The target is the CATRA-Associated Small Protein domain-containing protein from Actinomadura.

Target sequence: MEKPLQAEAIGILREVLEWRLPRVRWERVERRLDDVAGALAEGDPANLRNAVYALELSGPDRAARIEDVLVLAPPPPTRERVGELVHRLESSVETPPAQVASGREDDASAG

Starting nanobody binder, numbered sequentially along the chain: EVQLVESGGGVVQPGGSLRLSCVASRIISELYYMAWYRQTPGNQRDWLATITYSGITNYADSVKGRFTVSRDNAKNTVYLQMNSLRPEDTALYYCRDVLYDYWGQGTLVTVSS

A model of the two together, with the target as the first chain:
């Protein structure tokens, strides 16, 4: 995974921690976080980019006026999910130094 | 100021056990997603374990079955129980708040061969 996409994804995930949203909007955010998790599992950068963008769009409108609607900080399960995704994103780039000891393959047989 | 403080390091013989603690000094670190790492001289920090606020844990293969992470929310503390210690476990051990990227100063564990 390319470092710029990963850094952007982590940045947006951490922004979620600052969001204040009505309860029903947090349900939408949770679905967007599930989409990010799915894209990470598939390993497709285009899907990850799209999922992260959709997540970003689910956040507060900075031009929104003050309303009667009660807004909430991220629920505890949402905070756990953000941490999990940040950890997974960081783990996807932390590759141990590869031993390039031979031209022969790691999966040379039986695969 | 937000501080994570590790403690419980020391010198132990191979096969021994040791329990590390990580205490958050402020409420703003509510320990929502915590991790343990270790570092030997000249190397990167290696991830060892994670624990969520709800208590879900995950471990690196190198320590699975020997190390156990746990938490005490009343004390705002996370623990690392290390059993069956080996000389290669000798390292500086760090806790980290993954959400906010806070690190402790580390506590040294030495397993004498």
């Amino acid at each position: 995974m390319e470092k710029p996409l990963q850094a952007e994804a982590i940045g947006i995930l951490r922004e979620v921690l600052e969001w204040r949203l009505p309860r029903v909007r947090w349900e939408r955010v949770e679905r967007r976080l599930d989409d990010v998790a799915g894209a990470l599992a598939e390993g497709d950068p285009a899907n990850l980019r799209n999922a992260v963008y959709a997540l970003e769009l689910s956040g507060p409108d900075r031009a929104a006026r003050i309303e009667d609607v009660l807004v909430l900080a991220p629920p505890p399960p949402t905070r756990e999910r953000v941490g999990e995704l940040v950890h997974r994103l960081e783990s996807s780039v932390e590759t141990p130094p590869a031993q390039v000891a031979s031209g022969r393959e790691d999966d040379a047989s039986a695969g | 100021e937000v501080q994570l403080v590790e403690s419980g390091g020391g010198v132990v013989q191979p096969g021994g056990s040791l329990r590390l603690s990580c205490v958050a000094s402020r409420i703003i670190s509510e320990l929502y997603y915590m991790a343990w790492y270790r570092q030997t001289p000249g190397n990167q920090r290696d991830w060892l374990a994670t624990i969520t606020y709800s208590g879900i844990t995950n471990y690196a293969d190198s320590v699975k079955g020997r190390f156990t992470v746990s938490r005490d929310n009343a004390k705002n503390t996370v623990y690392l129980q290390m059993n069956s210690l080996r000389p290669e476990d000798t390292a500086l051990y760090y806790c980290r708040d993954v959400l906010y990227d806070y690190w402790g100063q580390g506590t040294l564990v030495t397993v004498s061969s």

All structures and binding effects described here come from computation rather than experiment.

## Round 1: L99I

The binder's L99, in CDR3, rests against target L17, R79 and V82, and its backbone hydrogen-bonds to target R14. With L99I, the modelled interaction gets much weaker, and no reliable binding pose emerges. Isoleucine matches leucine in size and hydrophobicity, so its branching next to the backbone is the likely difficulty.

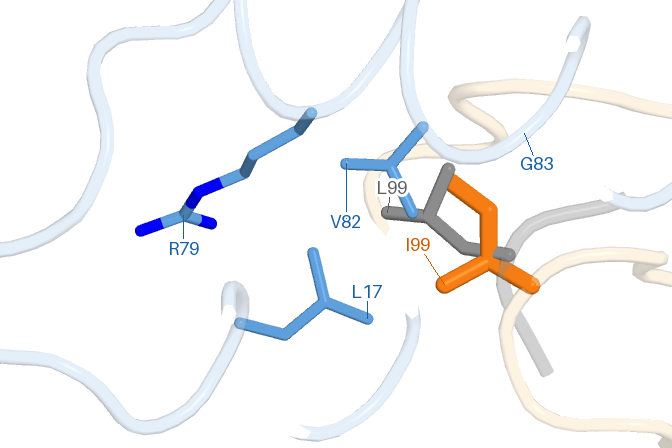
L99I beside target L17, R79, V82 and G83, with the old side chain gray, the new one orange and target residues blue. Only one of the repeated predictions is pictured each time, with dashes for its possible hydrogen bonds; only those that persist from model to model count as bonds in the text.

## Round 2: L99K

L99K puts a positive charge in place of the same leucine, beside target L17, R79 and V82. The modelled interaction weakens sharply, and the binder cannot be placed with confidence. Lysine probably suits neither the nonpolar neighbours nor the like charge of R79.

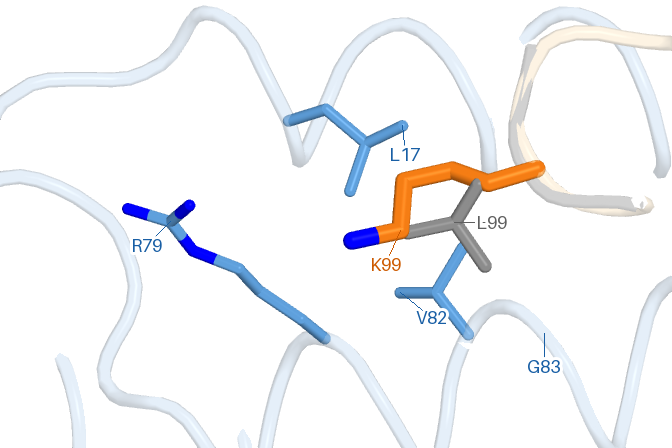
L99K, laid onto the earlier pose, with target L17, R79, V82 and G83.

## Round 3: D101N

D101N removes the charge from a CDR3 residue lying against target R14. The modelled interaction holds about level, and the change is not kept. In a shifted pose, the asparagine only grazes R14, while binder V98 gains contact with target H87. The negative charge appears dispensable.

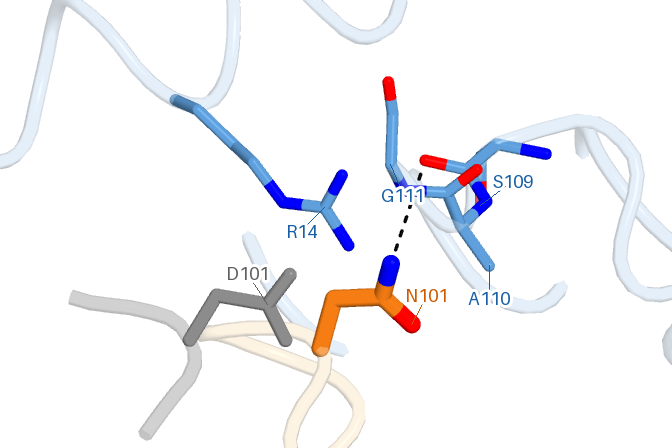
D101N with target R14, S109, A110 and G111.

## Round 4: Y33K

In CDR1, Y33K replaces a ring that covers target G83, E84 and H87. The result is a far weaker modelled interaction, with no dependable pose. Glycine leaves a flat patch on the target helix, which a ring probably covers better than a flexible, charged chain.

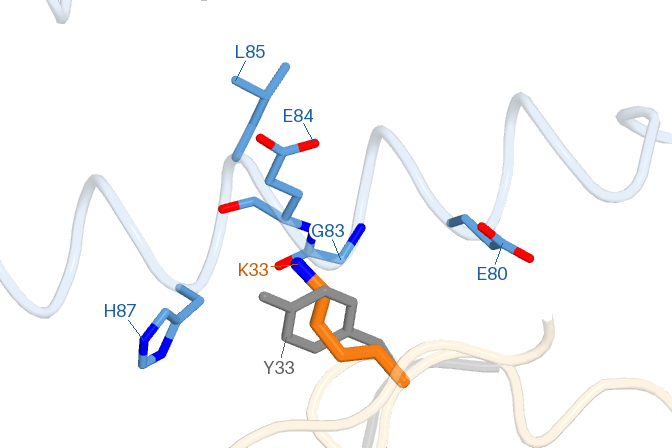
Y33K, laid onto the earlier pose, with target E80, G83, E84, L85 and H87.

## Round 5: T52P

The starting design is still the running best when T52P alters a CDR2 threonine touching target E80. The modelled interaction gets stronger, and the change is carried forward. Proline keeps the contact, and the backbones of binder Y53 and G55 gain hydrogen bonds to E80. It may hold the loop in a turn that points backbone NH groups at the carboxylate.

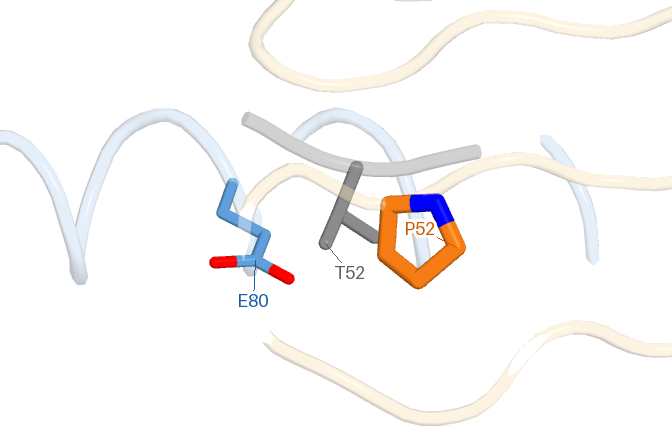
T52P with target E80.

## Round 6: Y33F and G55L

Y33F takes the hydroxyl off the ring over target G83, E84 and H87, while G55L adds a side chain where the binder's backbone bonds to target E80. Together they strengthen the modelled interaction and become part of the running best. The pose shifts, but the ring keeps its partners, and leucine retains the bond while leaning on target E80 and E84. The added contact may help, though neither change can be credited alone.

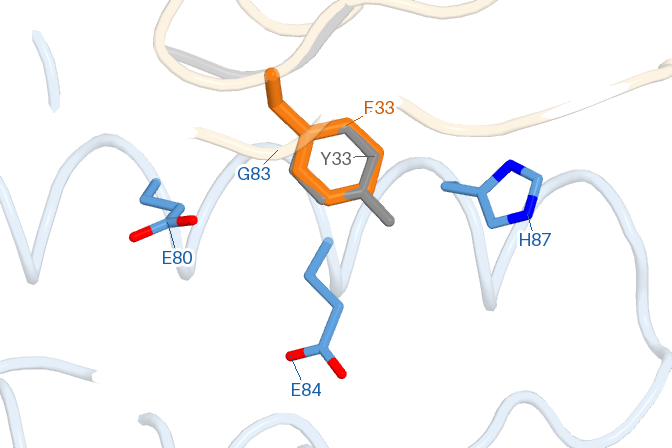
Y33F, with the old binder laid onto the new pose, near target E80, G83, E84 and H87.

## Round 7: F33W

F33W enlarges the ring facing target G83, E84 and H87. The modelled interaction becomes much weaker. Tryptophan also reaches target E80, and in the shifted pose binder S54 and L55 meet the target's Q99 to A101 stretch. These extra contacts do not explain the loss, although the bulkier ring may displace the binder from a better fit.

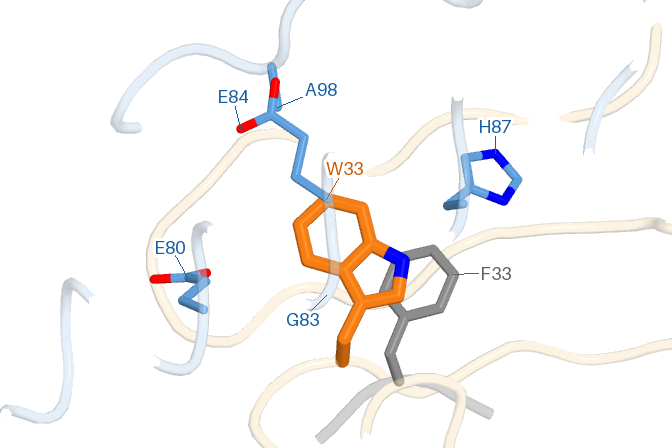
F33W with target E80, G83, E84, H87 and A98.

## Round 8: I56P and L99D

I56P alters a CDR2 residue with no lasting target contact, and L99D replaces the leucine now touching target L17, R79 and G83. This pair weakens the modelled interaction. As the pose moves, aspartate keeps the backbone bond to target R14, touches L17 and hydrogen-bonds to the backbone of G83, but no longer rests on R79. Proline makes no steady contact. Either a partly buried charge or a distorted CDR2 could be responsible.

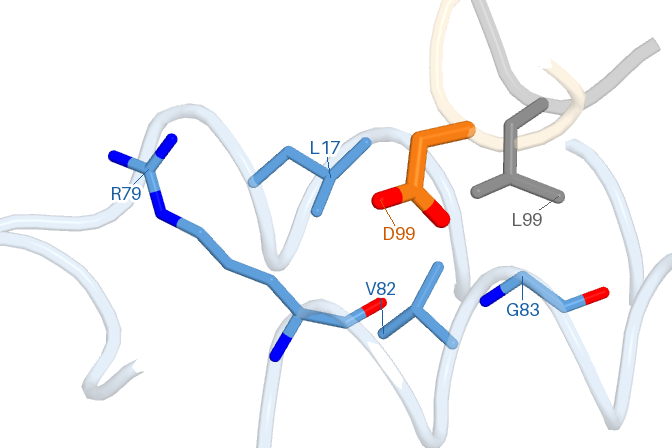
L99D with target L17, R79, V82 and G83.

## Round 9: P52G and L55G

P52G and L55G strip away two binder side chains that lie against target E80. The modelled interaction is about as strong as before, and the running best stands. Both glycines merely brush E80, while a shift brings binder Y53 onto target P76. That contact may compensate, suggesting that CDR2 has more than one workable arrangement.

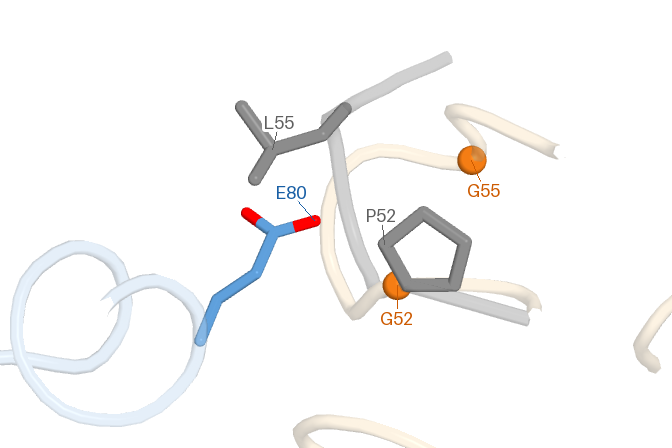
P52G and L55G near target E80, with the old binder laid onto the new pose.

## Round 10: Y32R and L55V

Y32R replaces a CDR1 ring resting on target P76 and R79, and L55V shortens the side chain beside target E80 and E84. A much weaker modelled interaction follows, without a trustworthy pose. Repulsion between the new arginine and R79 is plausible, but the valine may contribute too.

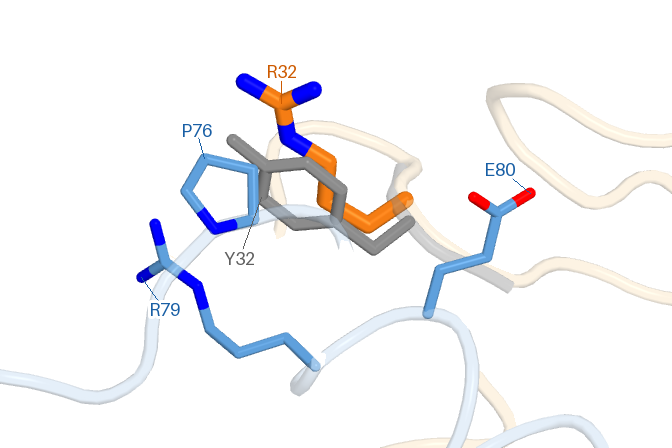
Y32R, laid onto the earlier pose, with target P76, R79 and E80.

## Round 11: T50G

T50G removes a CDR2 side chain that touches target H87. The modelled interaction weakens greatly, leaving the binder's placement uncertain. Threonine probably helps seat H87 among binder F33, W47 and V98, and glycine may also loosen the underlying strand.

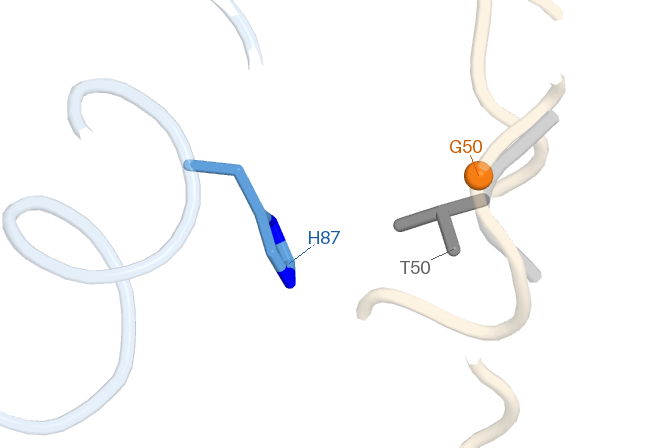
T50G with target H87.

## Round 12: L99Q and D101R

L99Q puts a polar group where leucine meets target L17, R79 and G83, and D101R reverses the charge beside target R14. Here the modelled interaction gets weaker. In a shifted pose, glutamine keeps L17, R79 and the backbone bond to R14, and binder Y100 gains a hydrogen bond to R79. The new arginine lies against the like-charged R14. Repulsion, lost nonpolar contact or both could account for the decline.

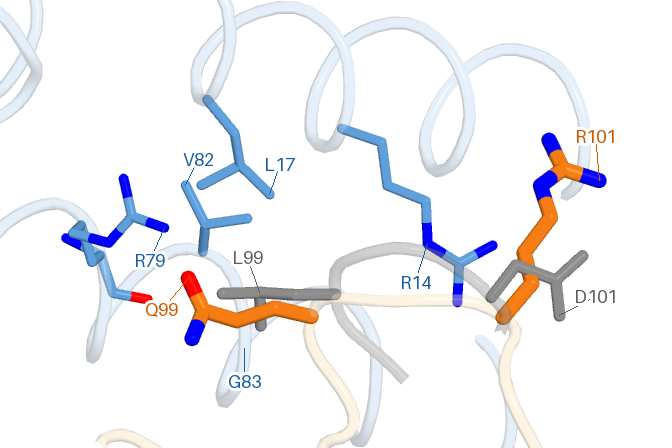
L99Q and D101R with target R14, L17, R79, V82 and G83.

## Round 13: Y32F

Y32F removes the hydroxyl from the binder ring against target P76 and R79. The modelled interaction is essentially unchanged, so tyrosine stays. Phenylalanine keeps both contacts despite a shift in pose, which suggests that the ring does the work.

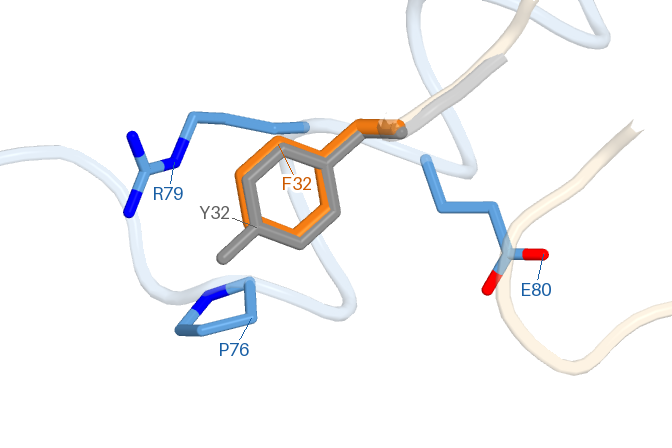
Y32F with target P76, R79 and E80.

## Round 14: F33P and L99A

F33P replaces the aromatic ring over target G83, E84 and H87, while L99A trims the leucine beside target L17, R79 and G83. The modelled interaction is far weaker, and no convincing pose is found. Lost packing or a backbone constrained by proline could be the cause, but this round cannot separate the changes.

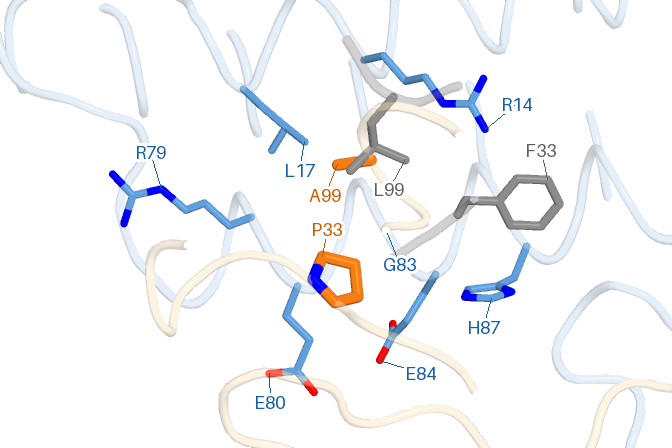
F33P and L99A with target R14, L17, R79, E80, G83, E84 and H87.

## Round 15: F33Y and D101K

F33Y returns the hydroxyl to the ring on target G83, E84 and H87, and D101K replaces the aspartate against target R14. The strength of the modelled interaction hardly moves, and neither change is kept. The pose shifts, with tyrosine holding the same contacts, lysine scarcely reaching R14 and the backbone of binder Y100 gaining a hydrogen bond to R14. Either ring seems acceptable, and lysine may avoid repulsion by keeping its distance.

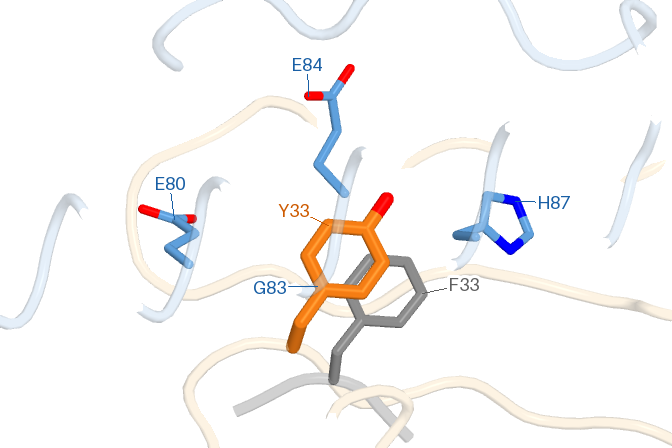
F33Y with target E80, G83, E84 and H87.

## Round 16: L99A

L99A, on its own, shortens the side chain touching target L17, R79 and G83. The modelled interaction gets stronger, making this the running best. Alanine keeps the backbone bond to target R14 and settles against target V82, while binder Y53 loses its packing against target E80. A small side chain may let CDR3 sit more comfortably against the helices. The result also implicates F33P in the loss of round 14.

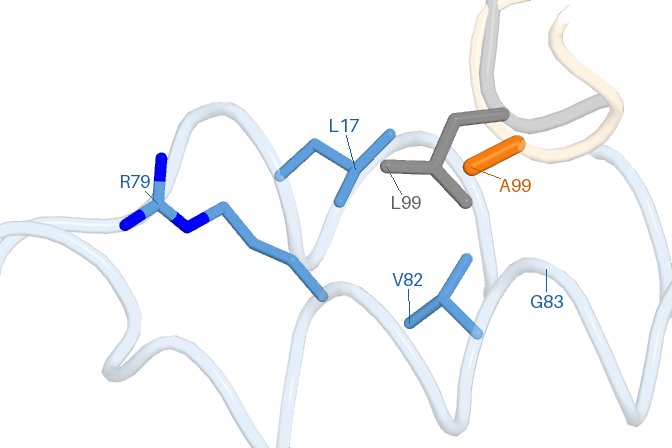
L99A with target L17, R79, V82 and G83.

## Round 17: R96K and V98A

R96K alters a CDR3 arginine that forms a salt bridge with target E90 and lies near target R14. V98A trims a valine that touches target G83, V86 and H87 and bonds through its backbone to R14. The modelled interaction weakens by a wide margin. Lysine keeps the salt bridge, but alanine retains only G83. Binder D101 also leaves R14, although Y53 regains its packing against target E80. The valine's lost contacts offer a likely explanation, but neither change is tested alone.

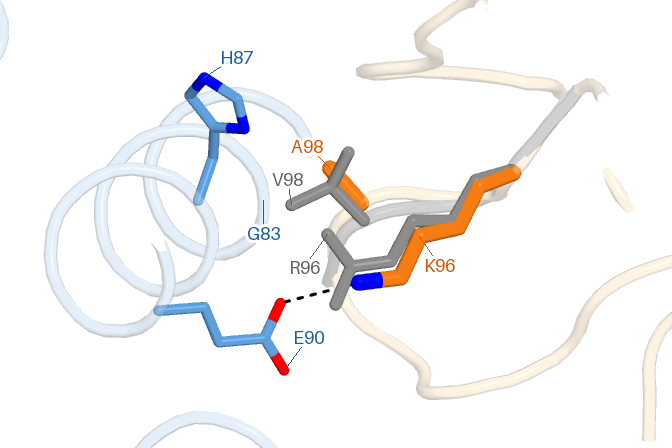
R96K and V98A, with the old binder laid onto the new pose, near target G83, H87 and E90.

## Round 18: I56V

I56V shortens a binder side chain that has no steady partner on the target. The modelled interaction stays much the same, and isoleucine is retained. Valine finds no partner either, which probably explains the indifference.

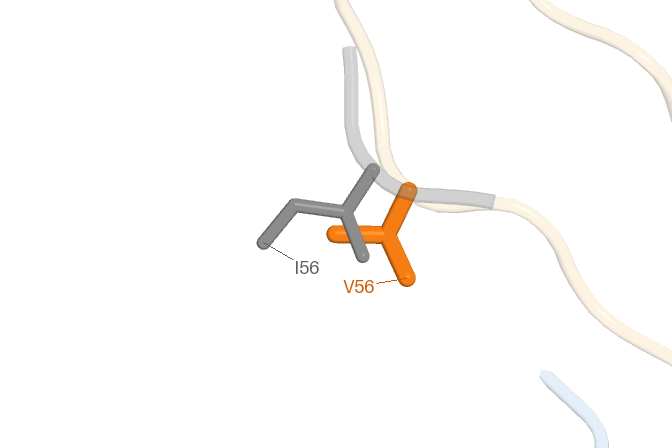
I56V, with no target residue close enough to draw.

## The resulting design

The best design overall comes from round 16 and carries Y33F, T52P, G55L and L99A. Its modelled interaction is much stronger than that of the starting design, and its interface is predicted with confidence.

Final sequence: EVQLVESGGGVVQPGGSLRLSCVASRIISELYFMAWYRQTPGNQRDWLATIPYSLITNYADSVKGRFTVSRDNAKNTVYLQMNSLRPEDTALYYCRDVAYDYWGQGTLVTVSS

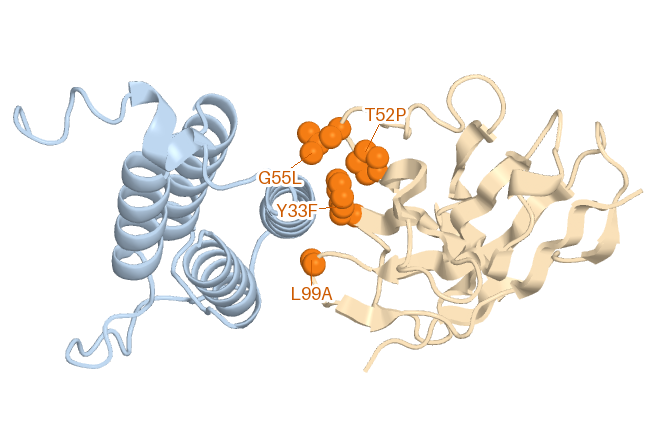
The whole final complex, with the target pale blue, the binder pale orange and side chains that differ from the start as orange spheres.

## What this target wants

The predictions favor a close fit around the target helix running from P76 to E90. Binder position 33 suits phenylalanine or tyrosine over target G83, E84 and H87, with binder T50 kept beside H87. Position 32 accepts either ring against target P76 and R79. CDR2 offers backbone hydrogen bonds to target E80, helped by proline at 52 and compatible with leucine at 55, although glycines at both positions do about as well.

In CDR3, the predictions favor keeping R96 and V98 together, facing target E90 and V86 respectively, and placing alanine at 99 against target V82. The backbones of binder residues 98 and 99 hold target R14, while position 101 tolerates varied charge.

The binder changes predicted to be costly are lysine, tryptophan or proline at 33, glycine at 50, and isoleucine or lysine at 99. Arginine at 32 and aspartate or glutamine at 99 also merit caution, though each appears only alongside another change.